# Editing a minibinder against an Hpt domain-containing protein

The target is an Hpt domain-containing protein from a Planctomycetaceae bacterium.

Target sequence: MSHERPSITPSMESSSRIINRQAALTRLGGSEQLFNDMVGFFREDAPQLSEAARQAVTDQDDAETRRTAHSLKGLAANIEASEVVRLAQQLEDLGRTGQLDEAPAVLHALNRAVADVMTACERSE

Starting binder: QIFEFFKSKEAEKFFKIIKNSPEMREAFSRLVQGHKEEFPDDDYDLTDYFFNNLKLLARSELKKQ

The two are predicted to dock like this:
């Protein structure tokens, strides 16, 4: 057991970088059960939100882009999936300002980040 | 936009499920506070954030039976 750093080595960073379990547990008051539930809810909801966001960008629907990105950001923040949070924040901002021409690149990266979380969740269950 | 939050029948449903659980009320408060600290410039649709987190916490409480 090492107490010196909970951080990642390059070869192991996919799990810790994708979901920061210790930070998420702290955010949730130490509840393992609540953490497990939030991970499961991400798995259930995030793919649909990601596809809804893509459709909203295609439809040039600023408000729906912002709403779906905000929901995805919240799901990811609860489990400390920080790449999803960062990218969902970017997409939310593009929706808020109506700059959807820039959104496809963010969506591509966001979909990859969501998929990485889905993979990490399967390994942990 | 907390007023719109309290008018939503769906939000009322989720709120009723968790309001008798001190654990879930504390979890909700921590999630809201963490969001405000992490995203202090987040544009003003706290109603969606509140609703989404109430829904998630209610789903968790219902799993306990």
């Amino acid at each position: 057991m090492s107490h010196e750093r909970p951080s990642i080595t390059p070869s192991m960073e996919s799990s810790s970088r994708i979901i920061n379990r210790q930070a998420a547990l702290t955010r949730l008051g130490g509840s393992e059960q609540l953490f497990n539930d939030m991970v499961g809810f991400f798995r259930e909801d995030a793919p649909q939100l990601s596809e809804a966001a893509r459709q909203a960008v295609t439809d040039q629907d600023d408000a729906e882009t912002r709403r779906t990105a905000h929901s995805l950001k919240g799901l990811a923040a609860n489990i400390e999936a920080s790449e999803v949070v960062r990218l969902a924040q970017q997409l939310e901002d593009l929706g808020r300002t109506g700059q959807l021409d820039e959104a496809p690149a963010v969506l591509h990266a966001l979909n990859r980040a969501v998929a990485d979380v889905m993979t990490a969740c399967e390994r942990s269950e | 936009q907390i007023f719109e939050f309290f008018k939503s029948k769906e939000a009322e449903k989720f709120f009723k499920i968790i309001k008798n659980s001190p654990e879930m009320r504390e979890a909700f408060s921590r999630l809201v506070q963490g969001h405000k600290e992490e995203f202090p410039d987040d544009d003003y649709d706290l109603t969606d954030y509140f609703f989404n987190n109430l829904k998630l916490l209610a789903r968790s409480e219902l799993k306990k039976q």

All structures and changes in binding described here are computational predictions, not laboratory observations.

## Round 1: N53Q

N53Q, in the binder's fourth helix, is predicted to boost binding. Both Asn53 and Gln53 hydrogen-bond to target Asn78, and the extra methylene may let the amide reach its partner more comfortably. Elsewhere, binder Glu23 gains a hydrogen bond to target Ser31. This variant becomes the working design.

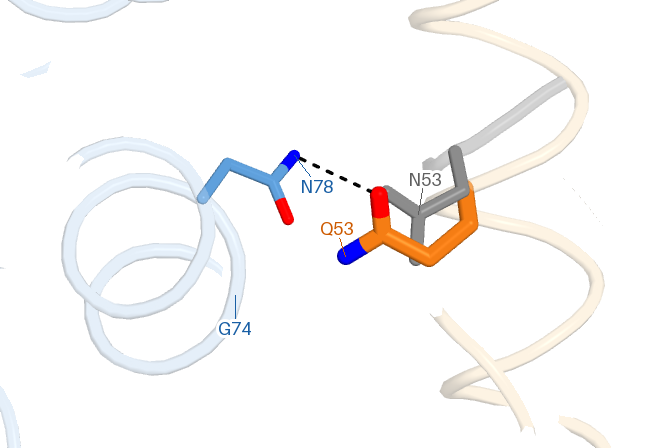
N53Q near target Gly74 and Asn78, with the old side chain in gray, the new one in orange and target residues in blue. Dashes in these pictures mark polar contacts in a single prediction; only those that persist from model to model count as bonds in the text.

## Round 2: F39Y

F39Y, in a binder loop, underperforms in silico. Phe39 rests against target Lys73, Val85 and Gln89, whereas Tyr39 only grazes Gln89. The added hydroxyl may be awkward to accommodate beside the valine and the hydrocarbon stem of the lysine. The working design keeps Phe39.

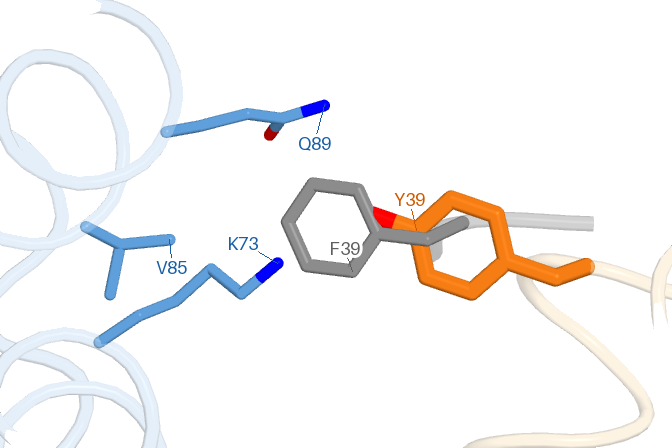
F39Y with target Lys73, Val85 and Gln89.

## Round 3: K63D

With K63D in helix 4, the binder is predicted to bind far more weakly. Lys63 lies against target Asp37 and Phe41 and forms a salt bridge with the aspartate. The variant cannot be placed reliably, so its contacts are unknown, but a short acidic side chain would probably turn that attraction into repulsion. The edit is dropped.

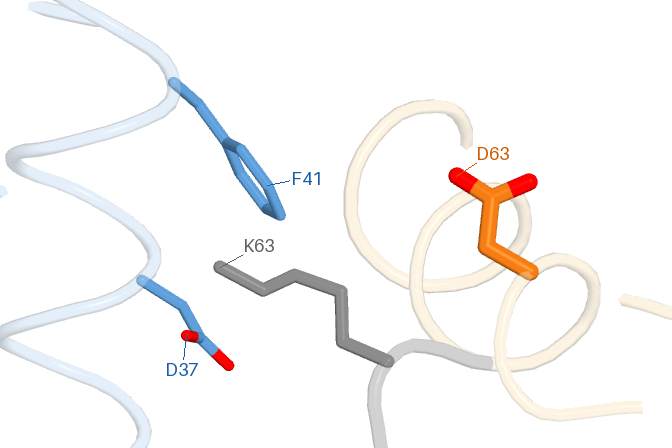
K63D laid onto the earlier design's pose, beside target Asp37 and Phe41.

## Round 4: L31Y+Q53E+L57R

L31Y+Q53E+L57R is predicted to destabilize the complex severely. In the working design, Leu31 of helix 3 nestles against target Arg27 and Leu28. On helix 4, Gln53 bonds to target Asn78 and Leu57 touches target Leu34.

No dependable pose emerges for the variant. A bulky ring and new charges at previously neutral contacts are all plausible liabilities, but their effects cannot be separated. None is kept.

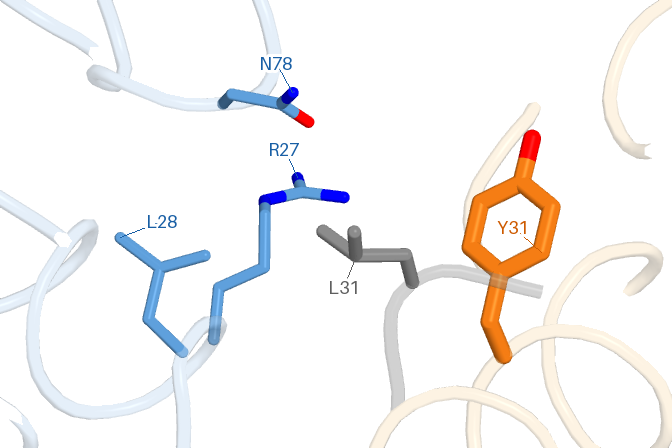
L31Y laid onto the earlier design's pose, with target Arg27, Leu28 and Asn78.

## Round 5: Y49L

Y49L, in helix 4, is predicted to diminish binding sharply. Tyr49 leans on target His70 in the starting design and makes a backbone hydrogen bond to it in the working design. Leucine could in principle preserve a backbone bond, and the variant's placement is uncertain, so the contacts do not explain so large a loss. The ring may help support the local structure. Tyr49 stays.

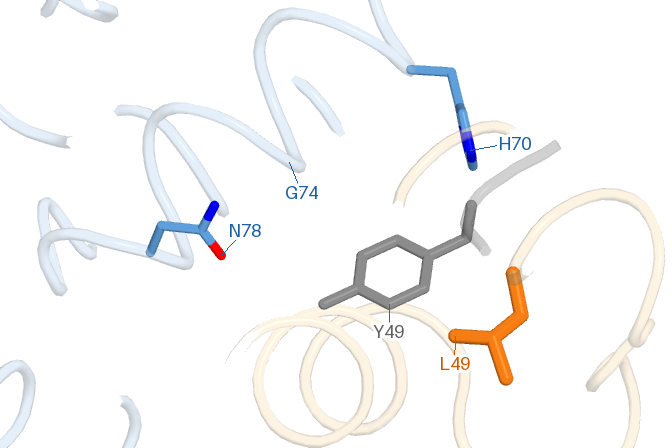
Y49L laid onto the earlier design's pose, near target His70, Gly74 and Asn78.

## Round 6: E23S+S60Y+K63R

The E23S+S60Y+K63R variant underperforms by a wide margin in silico. Before the edits, Glu23 of helix 3 hydrogen-bonds to target Ser31. Binder Ser60 and Lys63 both sit against target Asp37 and Phe41, engaging the aspartate through a hydrogen bond and a salt bridge, respectively.

Arginine conserves the charge, whereas tyrosine is much larger than serine, so crowding at position 60 is a reasonable suspect. With simultaneous edits and no trustworthy pose, this remains a guess. The working design is unchanged.

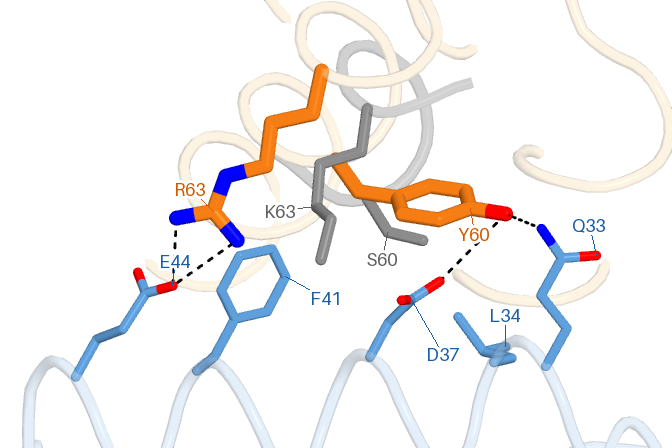
S60Y+K63R with target Gln33, Leu34, Asp37, Phe41 and Glu44.

## Round 7: N52Q

N52Q, in helix 4, leaves predicted binding about the same. Asn52 only brushes target His70 and Ser71, while the longer Gln52 hydrogen-bonds to the backbone of Ser71 and fits against that residue and Gly74. The cost of ordering a more flexible side chain may offset these contacts. The edit is not adopted in this round.

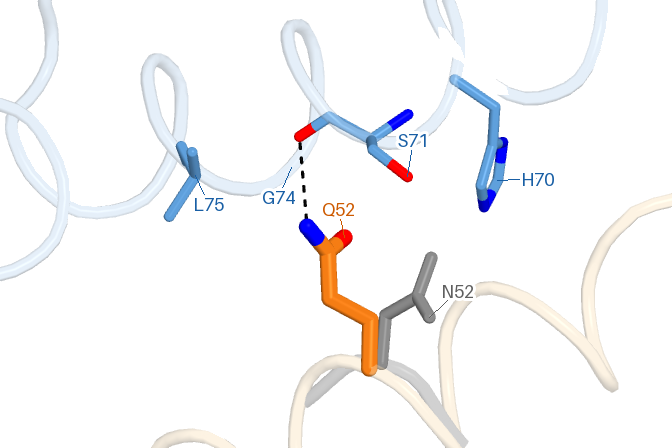
N52Q beside target His70, Ser71, Gly74 and Leu75.

## Round 8: K64H

K64H, near the end of helix 4, is predicted to stabilize the complex. Lys64 has no lasting contact with the target, but His64 settles against target Gln33 and Asp37 and hydrogen-bonds to the latter. A compact ring offering both a flat surface and a hydrogen-bond donor seems to suit this site.

Elsewhere, binder Asp45 gains a salt bridge with target Arg96 and binder Asp48 meets target His70, while binder Lys63 loses its packing against target Asp37 and Phe41. His64 joins the working design.

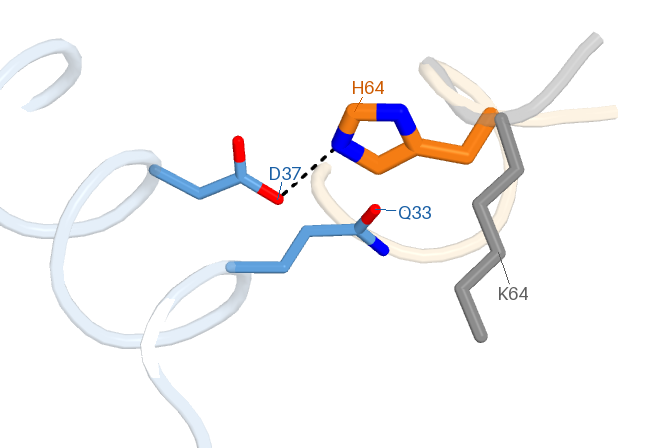
K64H with target Gln33 and Asp37.

## Round 9: G34I+F51L+N52Q

G34I+F51L+N52Q outperforms the working design in silico. In helix 3, Gly34 hardly reaches target Arg27, whereas Ile34 supplies a nonpolar side chain that lies against it. Position 51 in helix 4 has no persistent target contact as either residue. Gln52 again bonds to the backbone of target Ser71 and touches Gly74.

Some interactions lapse: the hydrogen bond from binder Arg30 to the backbone of target Thr26, the contact of binder Phe39 with target Val85, and the salt bridge from binder Asp42 to target Lys73. Because N52Q alone is neutral in round 7, Ile34 is an appealing explanation, but F51L or the combination could also be responsible. All three edits are carried forward.

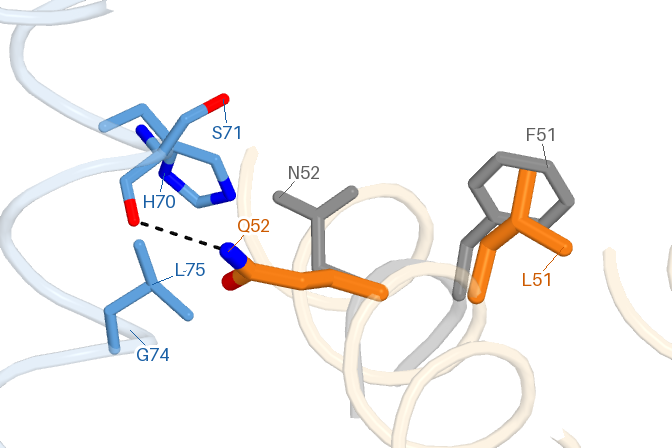
F51L+N52Q with target His70, Ser71, Gly74 and Leu75.

## Round 10: R25A+A27L+F39W

R25A+A27L+F39W is predicted to diminish binding. In helix 3, position 25 has no steady hold on the target before or after, while Leu27 turns alanine's faint contact with target Leu34 into packing against Leu28 and Leu34. In the loop, Phe39 now only skims target Gln89, whereas Trp39 lies against Lys73 and Gln89.

Binder Asp42 regains its salt bridge with target Lys73. However, binder Arg30 loses contact with target Arg27 and Gly29, as does binder Leu31 with target Leu28. The new contacts may come at the expense of how helix 3 is seated. The edits are discarded.

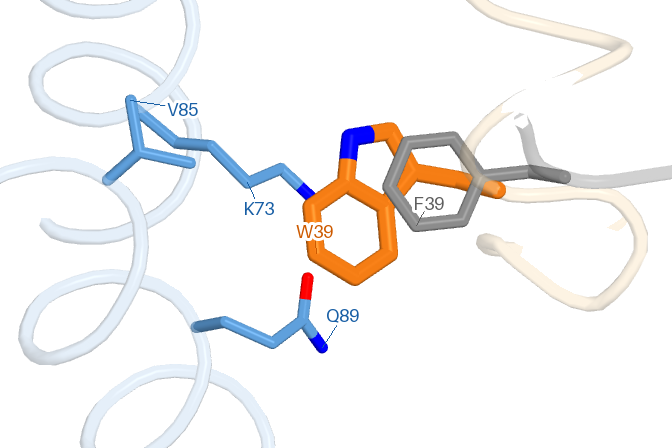
F39W near target Lys73, Val85 and Gln89.

## Round 11: Q52L+S60I+H64N

A binder carrying Q52L+S60I+H64N, all in helix 4, is predicted to bind much more weakly. Leu52 still touches target Gly74 but cannot make glutamine's bond to the Ser71 backbone. Ile60 contacts target Leu34, Asp37 and Phe41 but lacks the hydroxyl that bonds to Asp37. Asn64 loses histidine's hold on target Gln33 and Asp37.

Binder Leu57 also leaves target Leu34, although binder Arg30 picks up target Leu28. The lost hydrogen bonds probably outweigh the added nonpolar contact, and the working design stands.

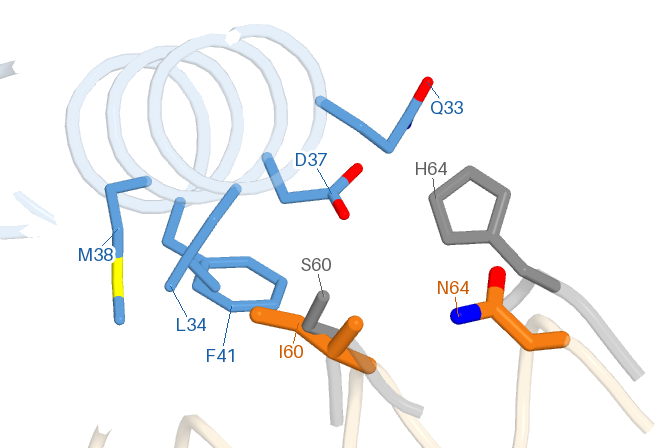
S60I+H64N with target Gln33, Leu34, Asp37, Met38 and Phe41.

## Round 12: E23Y+D48W+Y49D

In silico, E23Y+D48W+Y49D underperforms heavily. Tyr23 exchanges glutamate's bond to target Ser31 for a bond to Asp37 and contact with Gln33 and Leu34. In helix 4, position 48 stays marginal, grazing target Arg67 instead of Arg66 and His70. Asp49 touches and hydrogen-bonds to target His70 and Ser71, where Tyr49 only brushes His70.

The binder shifts as a whole. Its Ala27, Arg30 and Leu31 gain contact with target Leu34, Leu28 and Met38, respectively, but Arg30 and Leu31 both leave target Arg27, and Leu31 also leaves target Leu28. Attractive local bonds apparently fail to compensate for the altered seating. None of the edits is retained.

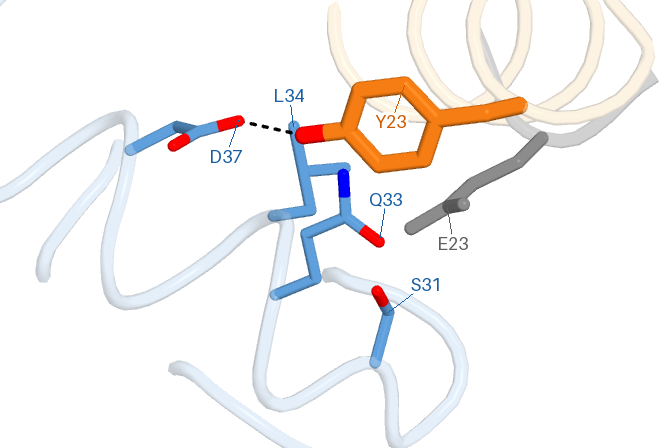
E23Y, with the old binder laid onto the new pose, beside target Ser31, Gln33, Leu34 and Asp37.

## Round 13: F39W

F39W alone performs about as well as the working design in silico. The larger ring rests against target Lys73 and Gln89, where Phe39 scarcely meets Gln89, yet the extra contact brings no clear benefit. This suggests that the loss in round 10 involves R25A or A27L, alone or in combination with the other edits. Phe39 remains.

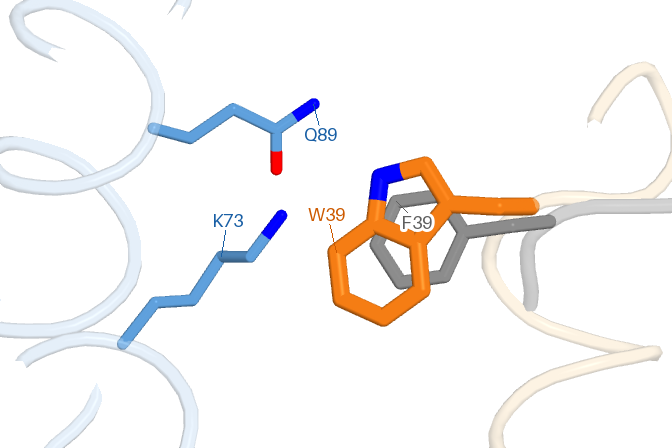
F39W with target Lys73 and Gln89.

## Round 14: F39Y+L56V+S60E

F39Y+L56V+S60E is predicted to destabilize the complex greatly. In helix 4, Leu56 covers a hydrophobic patch formed by target Met38, Phe41 and Leu75, which the shorter valine may fail to fill. Glu60 would put a negative charge where serine bonds to target Asp37, and the loop edit F39Y is already unfavorable in round 2. The variant has no reliable pose against which to check these explanations, and it is set aside.

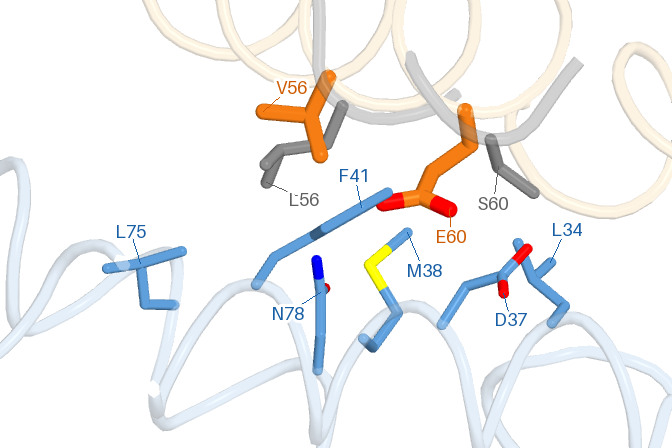
L56V+S60E laid onto the earlier design's pose, with target Leu34, Asp37, Met38, Phe41, Leu75 and Asn78.

## Round 15: E38S+Y44E+R59M

E38S+Y44E+R59M is predicted to diminish binding steeply. In helix 3, Ser38 gives up glutamate's salt bridge with target Arg27. In helix 4, Glu44 loses tyrosine's contact with target Arg66, despite its complementary charge. Met59 preserves arginine's packing against target Phe41 but not its salt bridges with target Glu44 and Asp45.

Binder Arg30 and Leu31 also slip from target Arg27 and Leu28, respectively. Lost charge pairing is a likely contributor, though no edit is isolated. The working design keeps its residues.

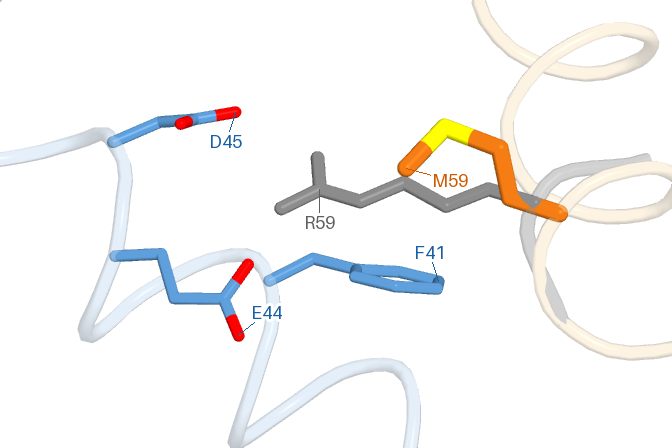
R59M beside target Phe41, Glu44 and Asp45.

## Round 16: M24S+F39M+Y44E

With M24S+F39M+Y44E, the binder is predicted to bind more weakly. Ser24 in helix 3 lacks methionine's hydrophobic contact with target Leu34. Met39 meets target Lys73 in place of phenylalanine's light touch on Gln89, and binder Glu44 again loses target Arg66.

Binder Asp42 gains a salt bridge with target Arg66, while binder Asp45 gains one with target Arg96 and a backbone hydrogen bond to target His70. These polar gains apparently do not repay the lost packing, and the edits are dropped.

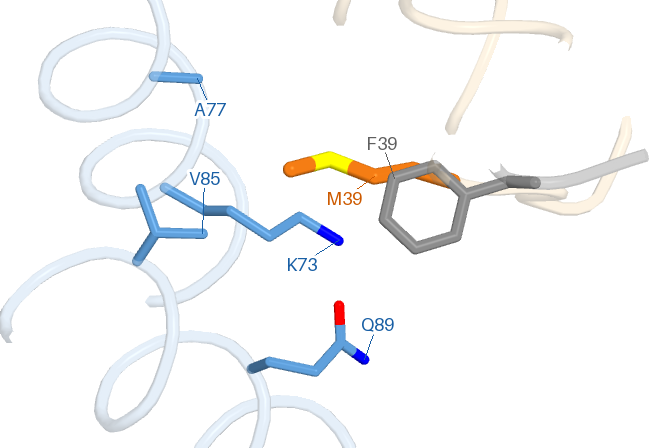
F39M with target Lys73, Ala77, Val85 and Gln89.

## The final design: G34I+F51L+N52Q+N53Q+K64H

The best design is the one established in round 9. It is predicted to bind far more tightly than the starting binder, and its interface is modelled with confidence.

Final binder: QIFEFFKSKEAEKFFKIIKNSPEMREAFSRLVQIHKEEFPDDDYDLTDYFLQQLKLLARSELKHQ

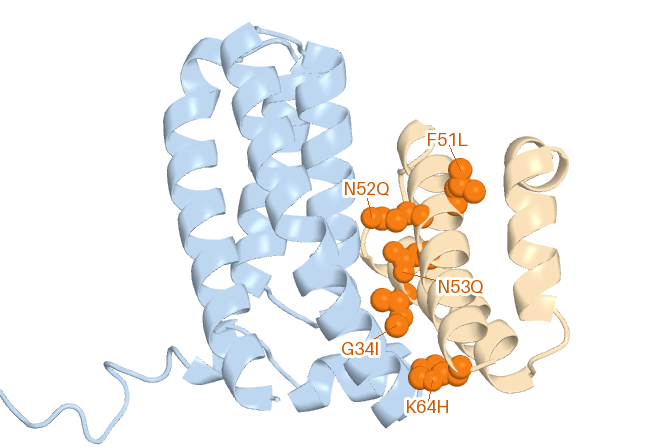
The whole final complex, with the target in pale blue, the binder in pale orange and side chains that differ from the start as orange spheres.

## What this target wants from a binder

On binder helix 4, the predictions favor a hydrophobic center with polar partners around it. Leu56 covers target Met38, Phe41 and Leu75, and Leu57 meets target Leu34. Beside them, a positive Arg59 pairs with target Glu44 and Asp45, while a small Ser60, a positive Lys63 and a hydrogen-bonding His64 surround target Asp37. Glutamine is favored at binder position 53, facing target Asn78, and either amide serves at 52, near target Ser71. Tyrosine is worth keeping at binder position 49 and, less certainly, at 44.

On helix 3, the favored design sets nonpolar Met24, Leu31 and Ile34 against the surface formed by target Arg27, Leu28 and Leu34. Binder Arg30 lies along target Arg27 and Gly29, while binder Glu38 and Glu23 pair with target Arg27 and Ser31, respectively. These preferences rest on modelled contacts and combined edits, so they are less firmly assigned. Loop position 39 accepts phenylalanine or tryptophan, but tyrosine is disfavored.

The predictions argue against acidic side chains facing target Asp37 and, from combined edits, against bulk at binder position 60, shrinking or charging the hydrophobic contacts, and removing the salt bridges of binder Glu38 and Arg59. They also disfavor new contacts gained while helix 3 loses its seat on target Arg27 and Leu28.